Designing a minibinder against an L,D-TPase catalytic domain

A phenylalanine on a strand, with several arginines around it, marks this site on an L,D-TPase catalytic domain-containing protein from Hyphomicrobiales.

Target sequence, possibly one domain of the protein: MQVALKKKSCKKRTLIDSVIVRRLASTRARGVLCVGQHRFFCALGRAGISAFKREGDGATPLARMRCLGGFRSNFYHSFPRSVLPFRRIREQDGWCDASGDANYNRLVRLPYRKSAEKMQRKDGLYAIGLILDWNSTERKMARGSAIFMHLSRNNYAPTEGCIALTRRDMARLLPHISRRTKIVVLG

Starting minibinder, 69 residues: MNKELIKEAAEMIKDDPEGREIIQEFANNYKFISDEVGKMTKAEAEDDFEIAIDVFLQDSLDFLERKAQ

Backbone model:
Amino acid sequence: MQVALKKKSCKKRTLIDSVIVRRLASTRARGVLCVGQHRFFCALGRAGISAFKREGDGATPLARMRCLGGFRSNFYHSFPRSVLPFRRIREQDGWCDASGDANYNRLVRLPYRKSAEKMQRKDGLYAIGLILDWNSTERKMARGSAIFMHLSRNNYAPTEGCIALTRRDMARLLPHISRRTKIVVLG
Amino acid sequence: MNKELIKEAAEMIKDDPEGREIIQEFANNYKFISDEVGKMTKAEAEDDFEIAIDVFLQDSLDFLERKAQ
Repeated sequence: MQVALKKKSCKKRTLIDSVIVRRLASTRARGVLCVGQHRFFCALGRAGISAFKREGDGATPLARMRCLGGFRSNFYHSFPRSVLPFRRIREQDGWCDASGDANYNRLVRLPYRKSAEKMQRKDGLYAIGLILDWNSTERKMARGSAIFMHLSRNNYAPTEGCIALTRRDMARLLPHISRRTKIVVLG
Repeated sequence: MNKELIKEAAEMIKDDPEGREIIQEFANNYKFISDEVGKMTKAEAEDDFEIAIDVFLQDSLDFLERKAQ
């Protein structure tokens, strides 16, 4: 394979313009995430990719998105180098998914008066994650709350709409991602 | 052709725990695609298998490059 192409590898972390996400033919809920010539398997929403994403539909949106930043837990070893801001998850951190609420699709403090997902998870899926800007500016009702890129379960088990990578692949990807990088999900 | 590259990569990494994880991930992904072949055209199946092979070969090369440093 391409060992000769990697000799004398440059230690500079090249930031990239775009990441392309497409589904596999074998299942709508698994995809490939492409960065130049590198390919990473990923999990997608159980309903596949949808141009008409709605809250609760289990779909990954057909969209061009940017990374707003990320989150991390306290419990894992060395964190990958990144130019993005990462927030350590606290016990009181919730992500509001209550359509119609003033803080819809925003971080809130728990306990919260409306529906909010607890960010501190026991299953470790949010040990490392990126917040994508799906429905973050306009926050239109019922178009769906947070789309994250987070860690995968059980060999790419389907998500509820997020994109999931293995820990190893997330660590390989993060040094190349900035706020200018576009995460492009294609149908 | 790809079978020879896959075998060579596997032989080079099999004696390390991380290398064995890379091999196991490939086996799992290949089996997943194989189980779905009946639902795909030949071209679709070939594309999915190519992705799995590319991921495995790239993971193997990245592992070997790290160990050589």

All structures and outcomes here are computed predictions, and none comes from a binding experiment.

That phenylalanine is the target's Phe41, and at the start the binder's Asn29, Ile51, Ala52 and Val55 lie against it. The binder's second and third helices also meet a target loop running from Leu24 to Thr27, and their acidic side chains pair with target Arg39, Arg168 and Arg172. Each candidate is one binder mutation, made in and compared with the working design, meaning the best so far.

1. Q: What does A52W, in helix 3, do to the starting design? A: The calculation strongly disfavors it. Binder Ala52 rests against target Phe41, and with tryptophan there the model finds no reliable way to dock the binder. A space that suits a methyl group probably cannot hold an indole. Alanine stays.

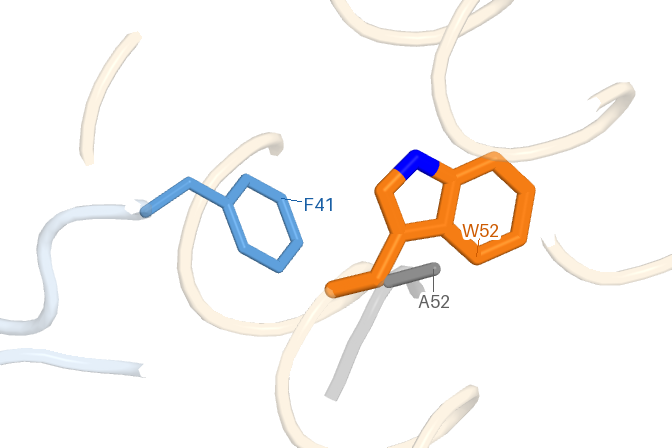
A52W beside target Phe41, with the old side chain in gray, the new one in orange and the target in blue. The close-ups each come from a single predicted structure, whose polar contacts are dashed; the text follows the consensus of the predictions, so the two can differ.

2. Q: How does Q58R, further along helix 3, fare? A: Predicted affinity is essentially unchanged. Glutamine and arginine both lean on target His38, and the added charge finds no salt bridge partner. Either long side chain seems able to supply this contact, and the working design keeps Gln58.

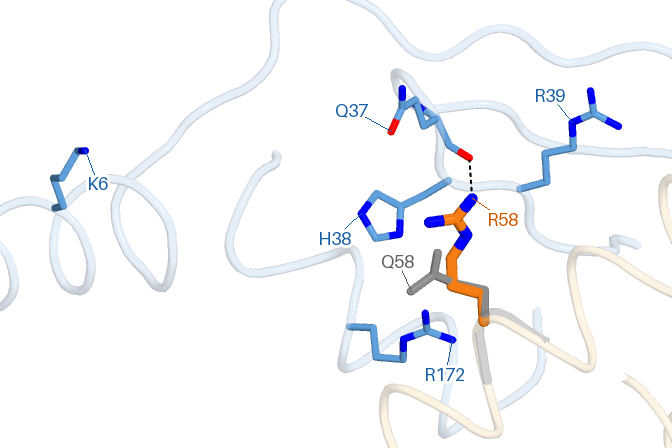
Q58R with target Lys6, Gln37, His38, Arg39 and Arg172.

3. Q: What follows from V55I in helix 3? A: A large predicted gain. Binder Val55 touches target Arg39 and Phe41, while isoleucine, one carbon larger, also reaches Phe40. Elsewhere, binder Glu25 gains a hydrogen bond to target Tyr156, and binder Glu50 a salt bridge to target Arg39. Fuller packing against the strand may settle the whole interface. This candidate becomes the working design.

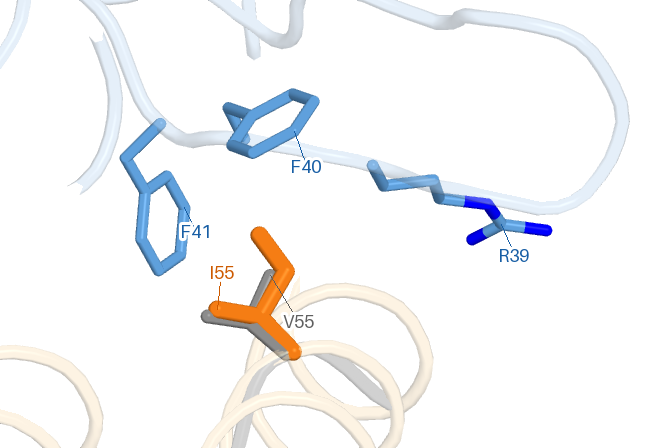
V55I with target Arg39, Phe40 and Phe41.

4. Q: Where does S34A, in helix 2, leave the design? A: It comes out behind in the prediction. Neither serine nor alanine keeps any lasting contact with the target, although the hydrogen bond from binder Glu25 to target Tyr156 disappears. The local contacts do not explain the result. Ser34 is retained.

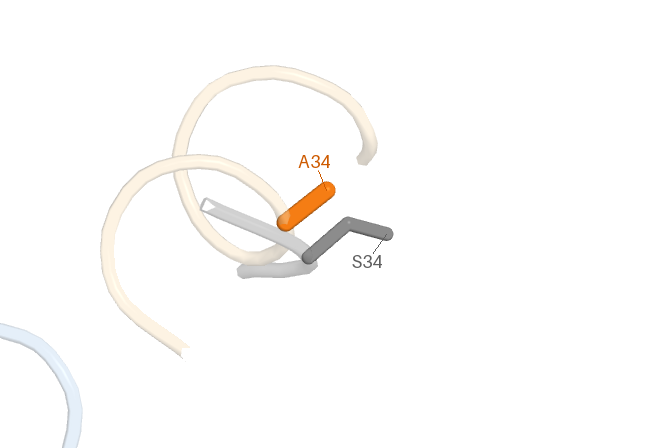
S34A, with no target residue near enough to be drawn.

5. Q: What is the effect of D59A in helix 3? A: Predicted affinity falls sharply. Binder Asp59 forms salt bridges with target Arg168 and Arg172, whereas alanine only grazes Arg172. The binder's Glu25 and Glu50 also lose their links to target Tyr156 and Arg39, respectively. Pairing with the arginines apparently outweighs any repulsion from nearby target Asp169, and the aspartate stays.

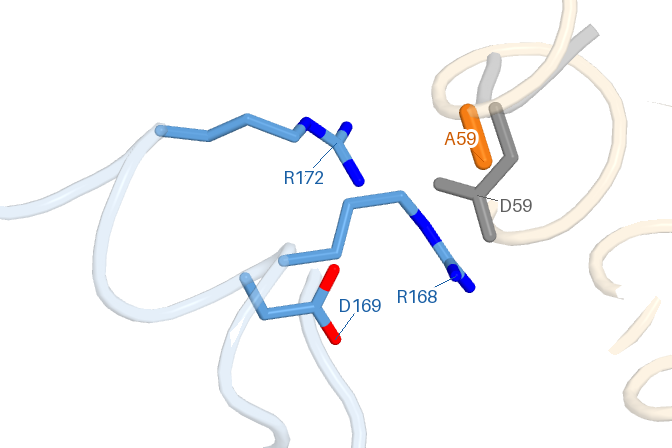
D59A with target Arg168, Asp169 and Arg172.

6. Q: How does the design respond to E65Q, near the end of helix 3? A: It is much less likely to bind, by the model. Binder Glu65 only brushes target Lys7, and glutamine holds no consistent contact. Binder Gln58 gains a hydrogen bond to the backbone of target Gln37, but binder Glu50 parts from target Arg39 and binder Leu61 from target Leu5. Losing negative charge near a lysine-rich stretch may matter, though so faint a contact hardly explains the size of the effect. The mutation is dropped.

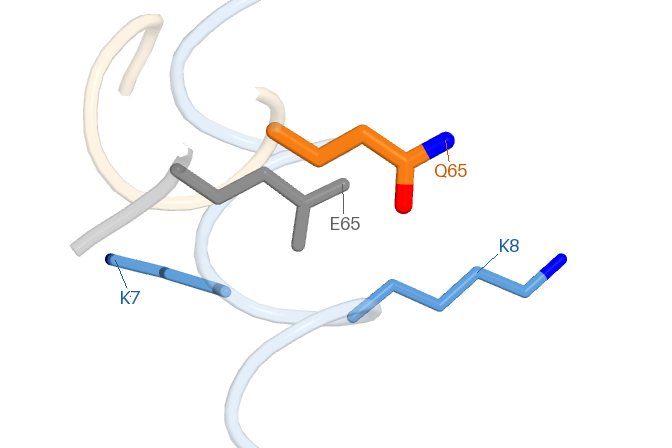
E65Q with target Lys7 and Lys8.

7. Q: What happens with F32L in helix 2? A: Predicted affinity rises. Leucine lies against target Thr27 and Arg30 just as phenylalanine does, and binder Ile22 now meets target Arg168. The smaller aliphatic side chain may let the helix sit more comfortably. Leu32 joins Ile55 in the working design.

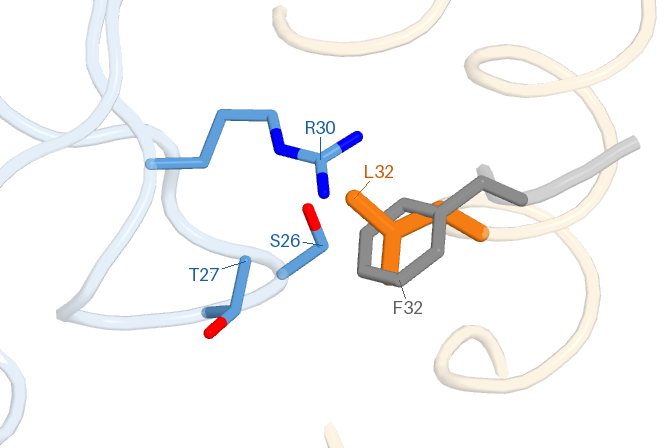
F32L with target Ser26, Thr27 and Arg30.

8. Q: What does I55P do in helix 3? A: It brings a large predicted loss. Isoleucine covers target Arg39, Phe40 and Phe41, but the proline candidate cannot be placed on the target with any certainty. Proline lacks the backbone amide hydrogen that a helix uses, so it probably distorts this one in the middle of the interface. Ile55 remains.

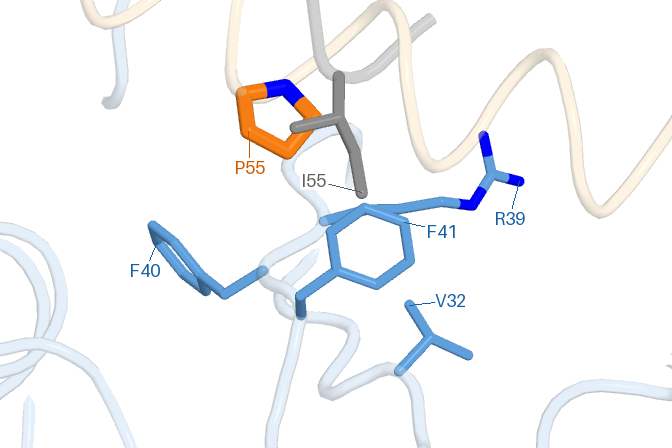
I55P with target Val32, Arg39, Phe40 and Phe41.

9. Q: How does D48E, in helix 3, compare with the working design? A: It is disfavored by the calculation. Binder Asp48 nestles against target Leu24 and Ala25, hydrogen bonding to the backbone of Ala25 and Ser26 and to the Ser26 side chain. Glutamate keeps those bonds but shifts its packing from Ala25 to Ser26. Binder Asp47 gains a salt bridge to target Arg22, while binder Ile22 leaves target Arg168 and binder Glu25 loses its bond to target Tyr156. The extra length may nudge the binder out of position, and Asp48 is kept.

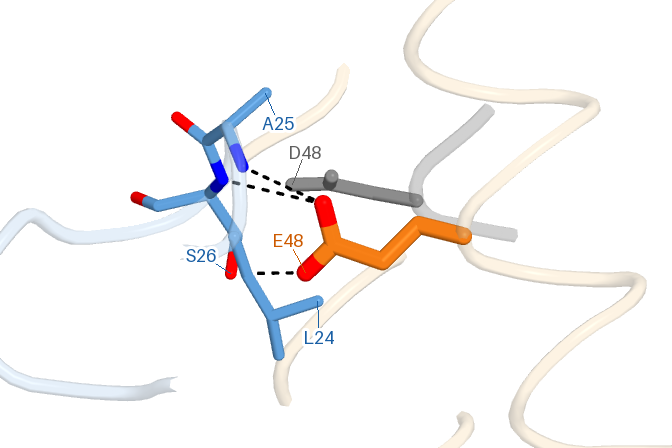
D48E with target Leu24, Ala25 and Ser26.

10. Q: And D48G, at the same position? A: This candidate comes out far behind in the prediction, with no dependable bound arrangement. Glycine has no side chain to take over the aspartate's hydrogen bonds to target Ala25 and Ser26, and it tends to loosen helices. Both effects could contribute. The working design is unchanged.

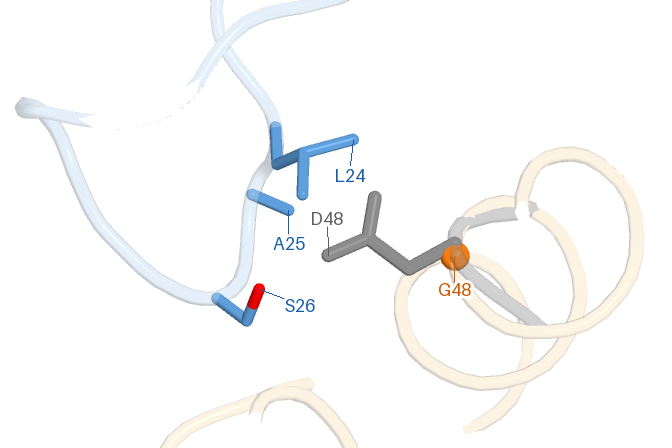
D48G laid onto the earlier design's pose, with target Leu24, Ala25 and Ser26.

11. Q: What comes of E36N in helix 2? A: The calculation favors it. Glutamate and asparagine both sit against target Ser26, so the contacts offer no clear reason. One possibility is that a shorter, neutral side chain better suits a spot where binder Asp48 already brings a negative charge to the same serine. Asn36 is carried forward.

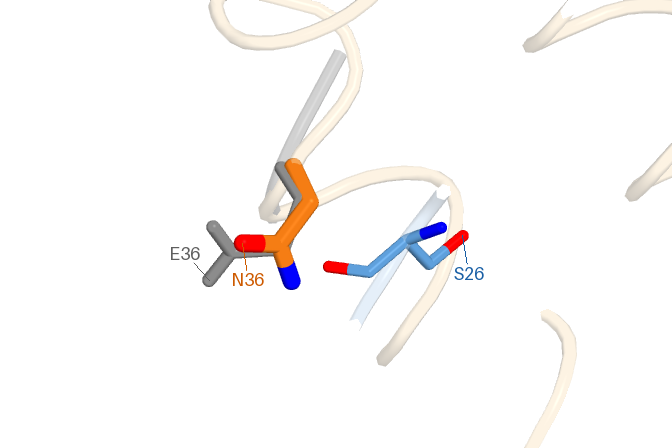
E36N with target Ser26.

12. Q: With Asn36 now in the binder, how does D48E fare? A: Predicted affinity falls again. Glutamate once more preserves the hydrogen bonds to the target loop while trading packing on Ala25 for Ser26. Binder Glu25 pairs with target Arg168 and loses its bond to Tyr156, binder Leu61 reaches target Lys8, and binder Ile51 leaves target Leu24. The same outcome in two backgrounds suggests that aspartate's shorter reach fits this loop, and it stays.

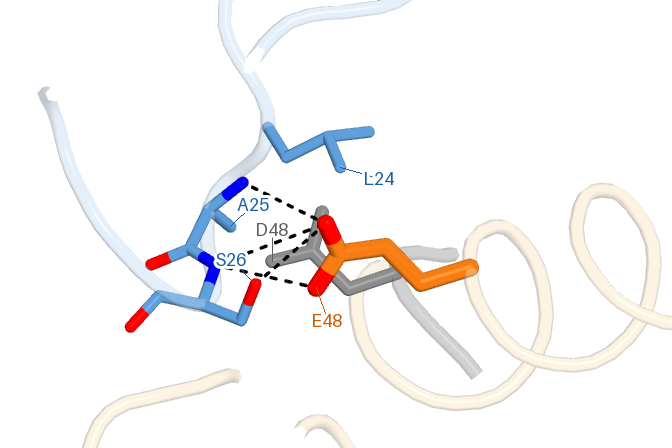
D48E with the target's Leu24, Ala25 and Ser26.

13. Q: What is the result of E25Y in helix 2? A: A predicted loss. Binder Glu25 touches and hydrogen bonds to target Tyr156, though it lies near the like charge of target Asp169. Tyrosine contacts the target's Phe41, Tyr156 and Thr166, and hydrogen bonds to Tyr156, Asp169 and the Phe41 backbone. However, binder Glu50 loses its salt bridge to target Arg39, and binder Ile51 its contact with target Leu24. The richer local contacts may come at the expense of the fit along helix 3. Glu25 is retained.

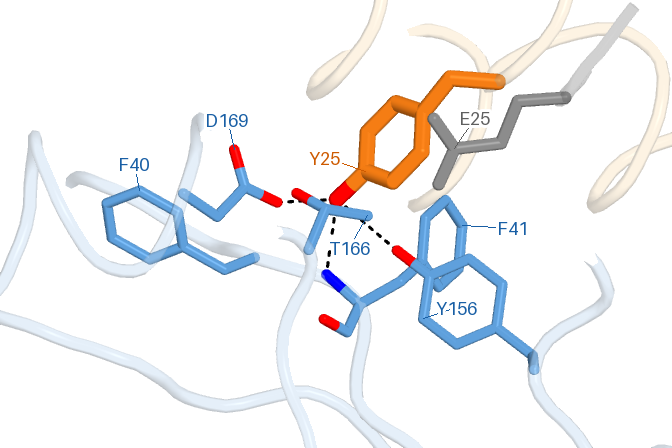
E25Y with target Phe40, Phe41, Tyr156, Thr166 and Asp169.

14. Q: How does L32Y, also in helix 2, turn out? A: By the model, it is far less likely to bind. Tyrosine meets the same target residues as leucine, Thr27 and Arg30, so the contacts alone do not account for this. Since leucine also outperforms phenylalanine, an aromatic ring may simply be too bulky here. Leu32 stays.

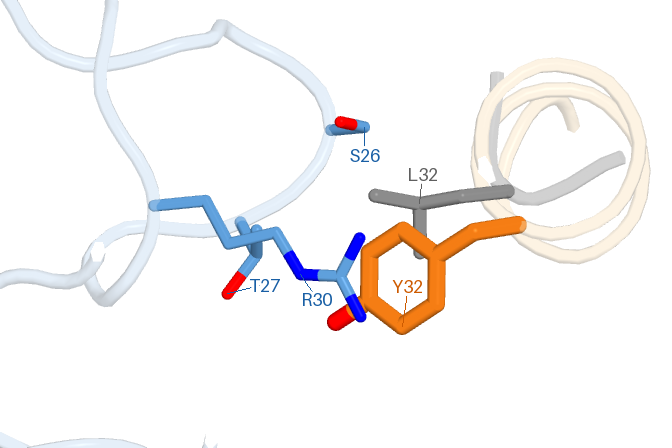
L32Y with target Ser26, Thr27 and Arg30.

15. Q: What does I55K do in helix 3? A: It comes out behind in the prediction. Lysine keeps contact with target Phe40 and Phe41 and adds a salt bridge to Asp169, but gives up isoleucine's packing against Arg39. Binder Glu21 and Glu25 gain salt bridges to target Arg168, and binder Gln58 bonds to the backbone of target Arg39. Meanwhile binder Glu50 and Asp54 both lose their salt bridges to Arg39, and binder Ile51 leaves target Leu24. The new pairings apparently do not repay these losses, so Ile55 is kept.

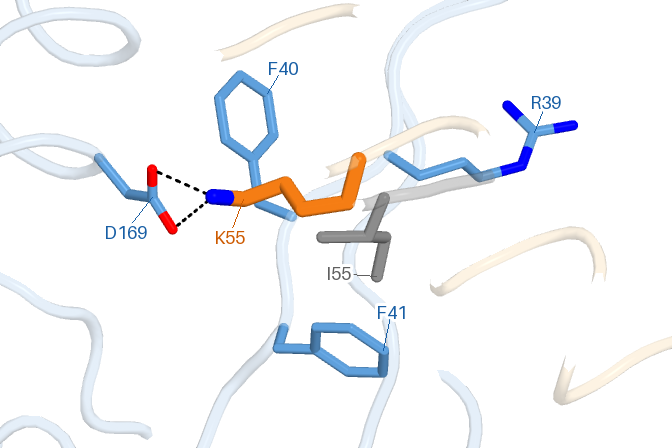
I55K with target Arg39, Phe40, Phe41 and Asp169.

The best design overall combines V55I, F32L and E36N. It comes out far ahead of the start in the prediction, and its interface is modelled with confidence.

Final sequence: MNKELIKEAAEMIKDDPEGREIIQEFANNYKLISDNVGKMTKAEAEDDFEIAIDIFLQDSLDFLERKAQ

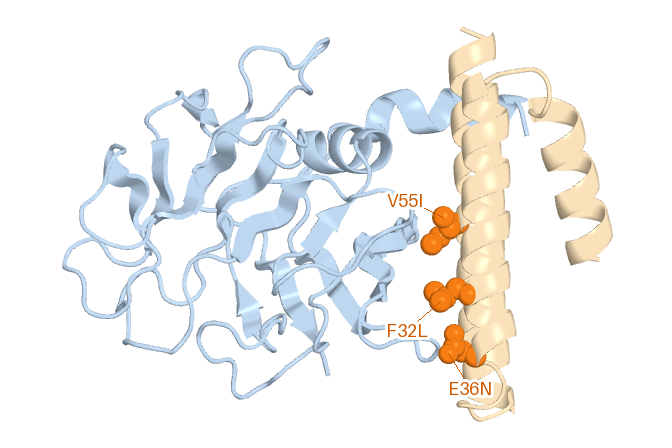
The final complex, with the target in pale blue, the binder in pale orange and the side chains that differ from the start as orange spheres.

Against this target, the predictions favor a closely fitted nonpolar center over Phe41, built from binder Ile51, Ala52 and Ile55. Isoleucine does better at position 55 than valine, lysine or proline, and position 52 appears to need a small side chain. At the target's Leu24 to Thr27 loop, they favor binder Asp48 for its short reach and hydrogen bonds, Leu32 over either aromatic residue tried, and Asn36 over glutamate.

Around that center, the favored design meets the target's arginines with acids: binder Glu50 and Asp54 face Arg39, Asp59 faces Arg168 and Arg172, and Asp62 faces Arg172. Only Asp59 among these is tested directly. The predictions also favor keeping binder Glu25, which bonds to target Tyr156, and binder Ser34 and Glu65, despite their scant or absent contact. They argue against large rings at binder positions 32 and 52, against proline or glycine at the helix 3 positions tried, and against new contacts that come with lost salt bridges to target Arg39.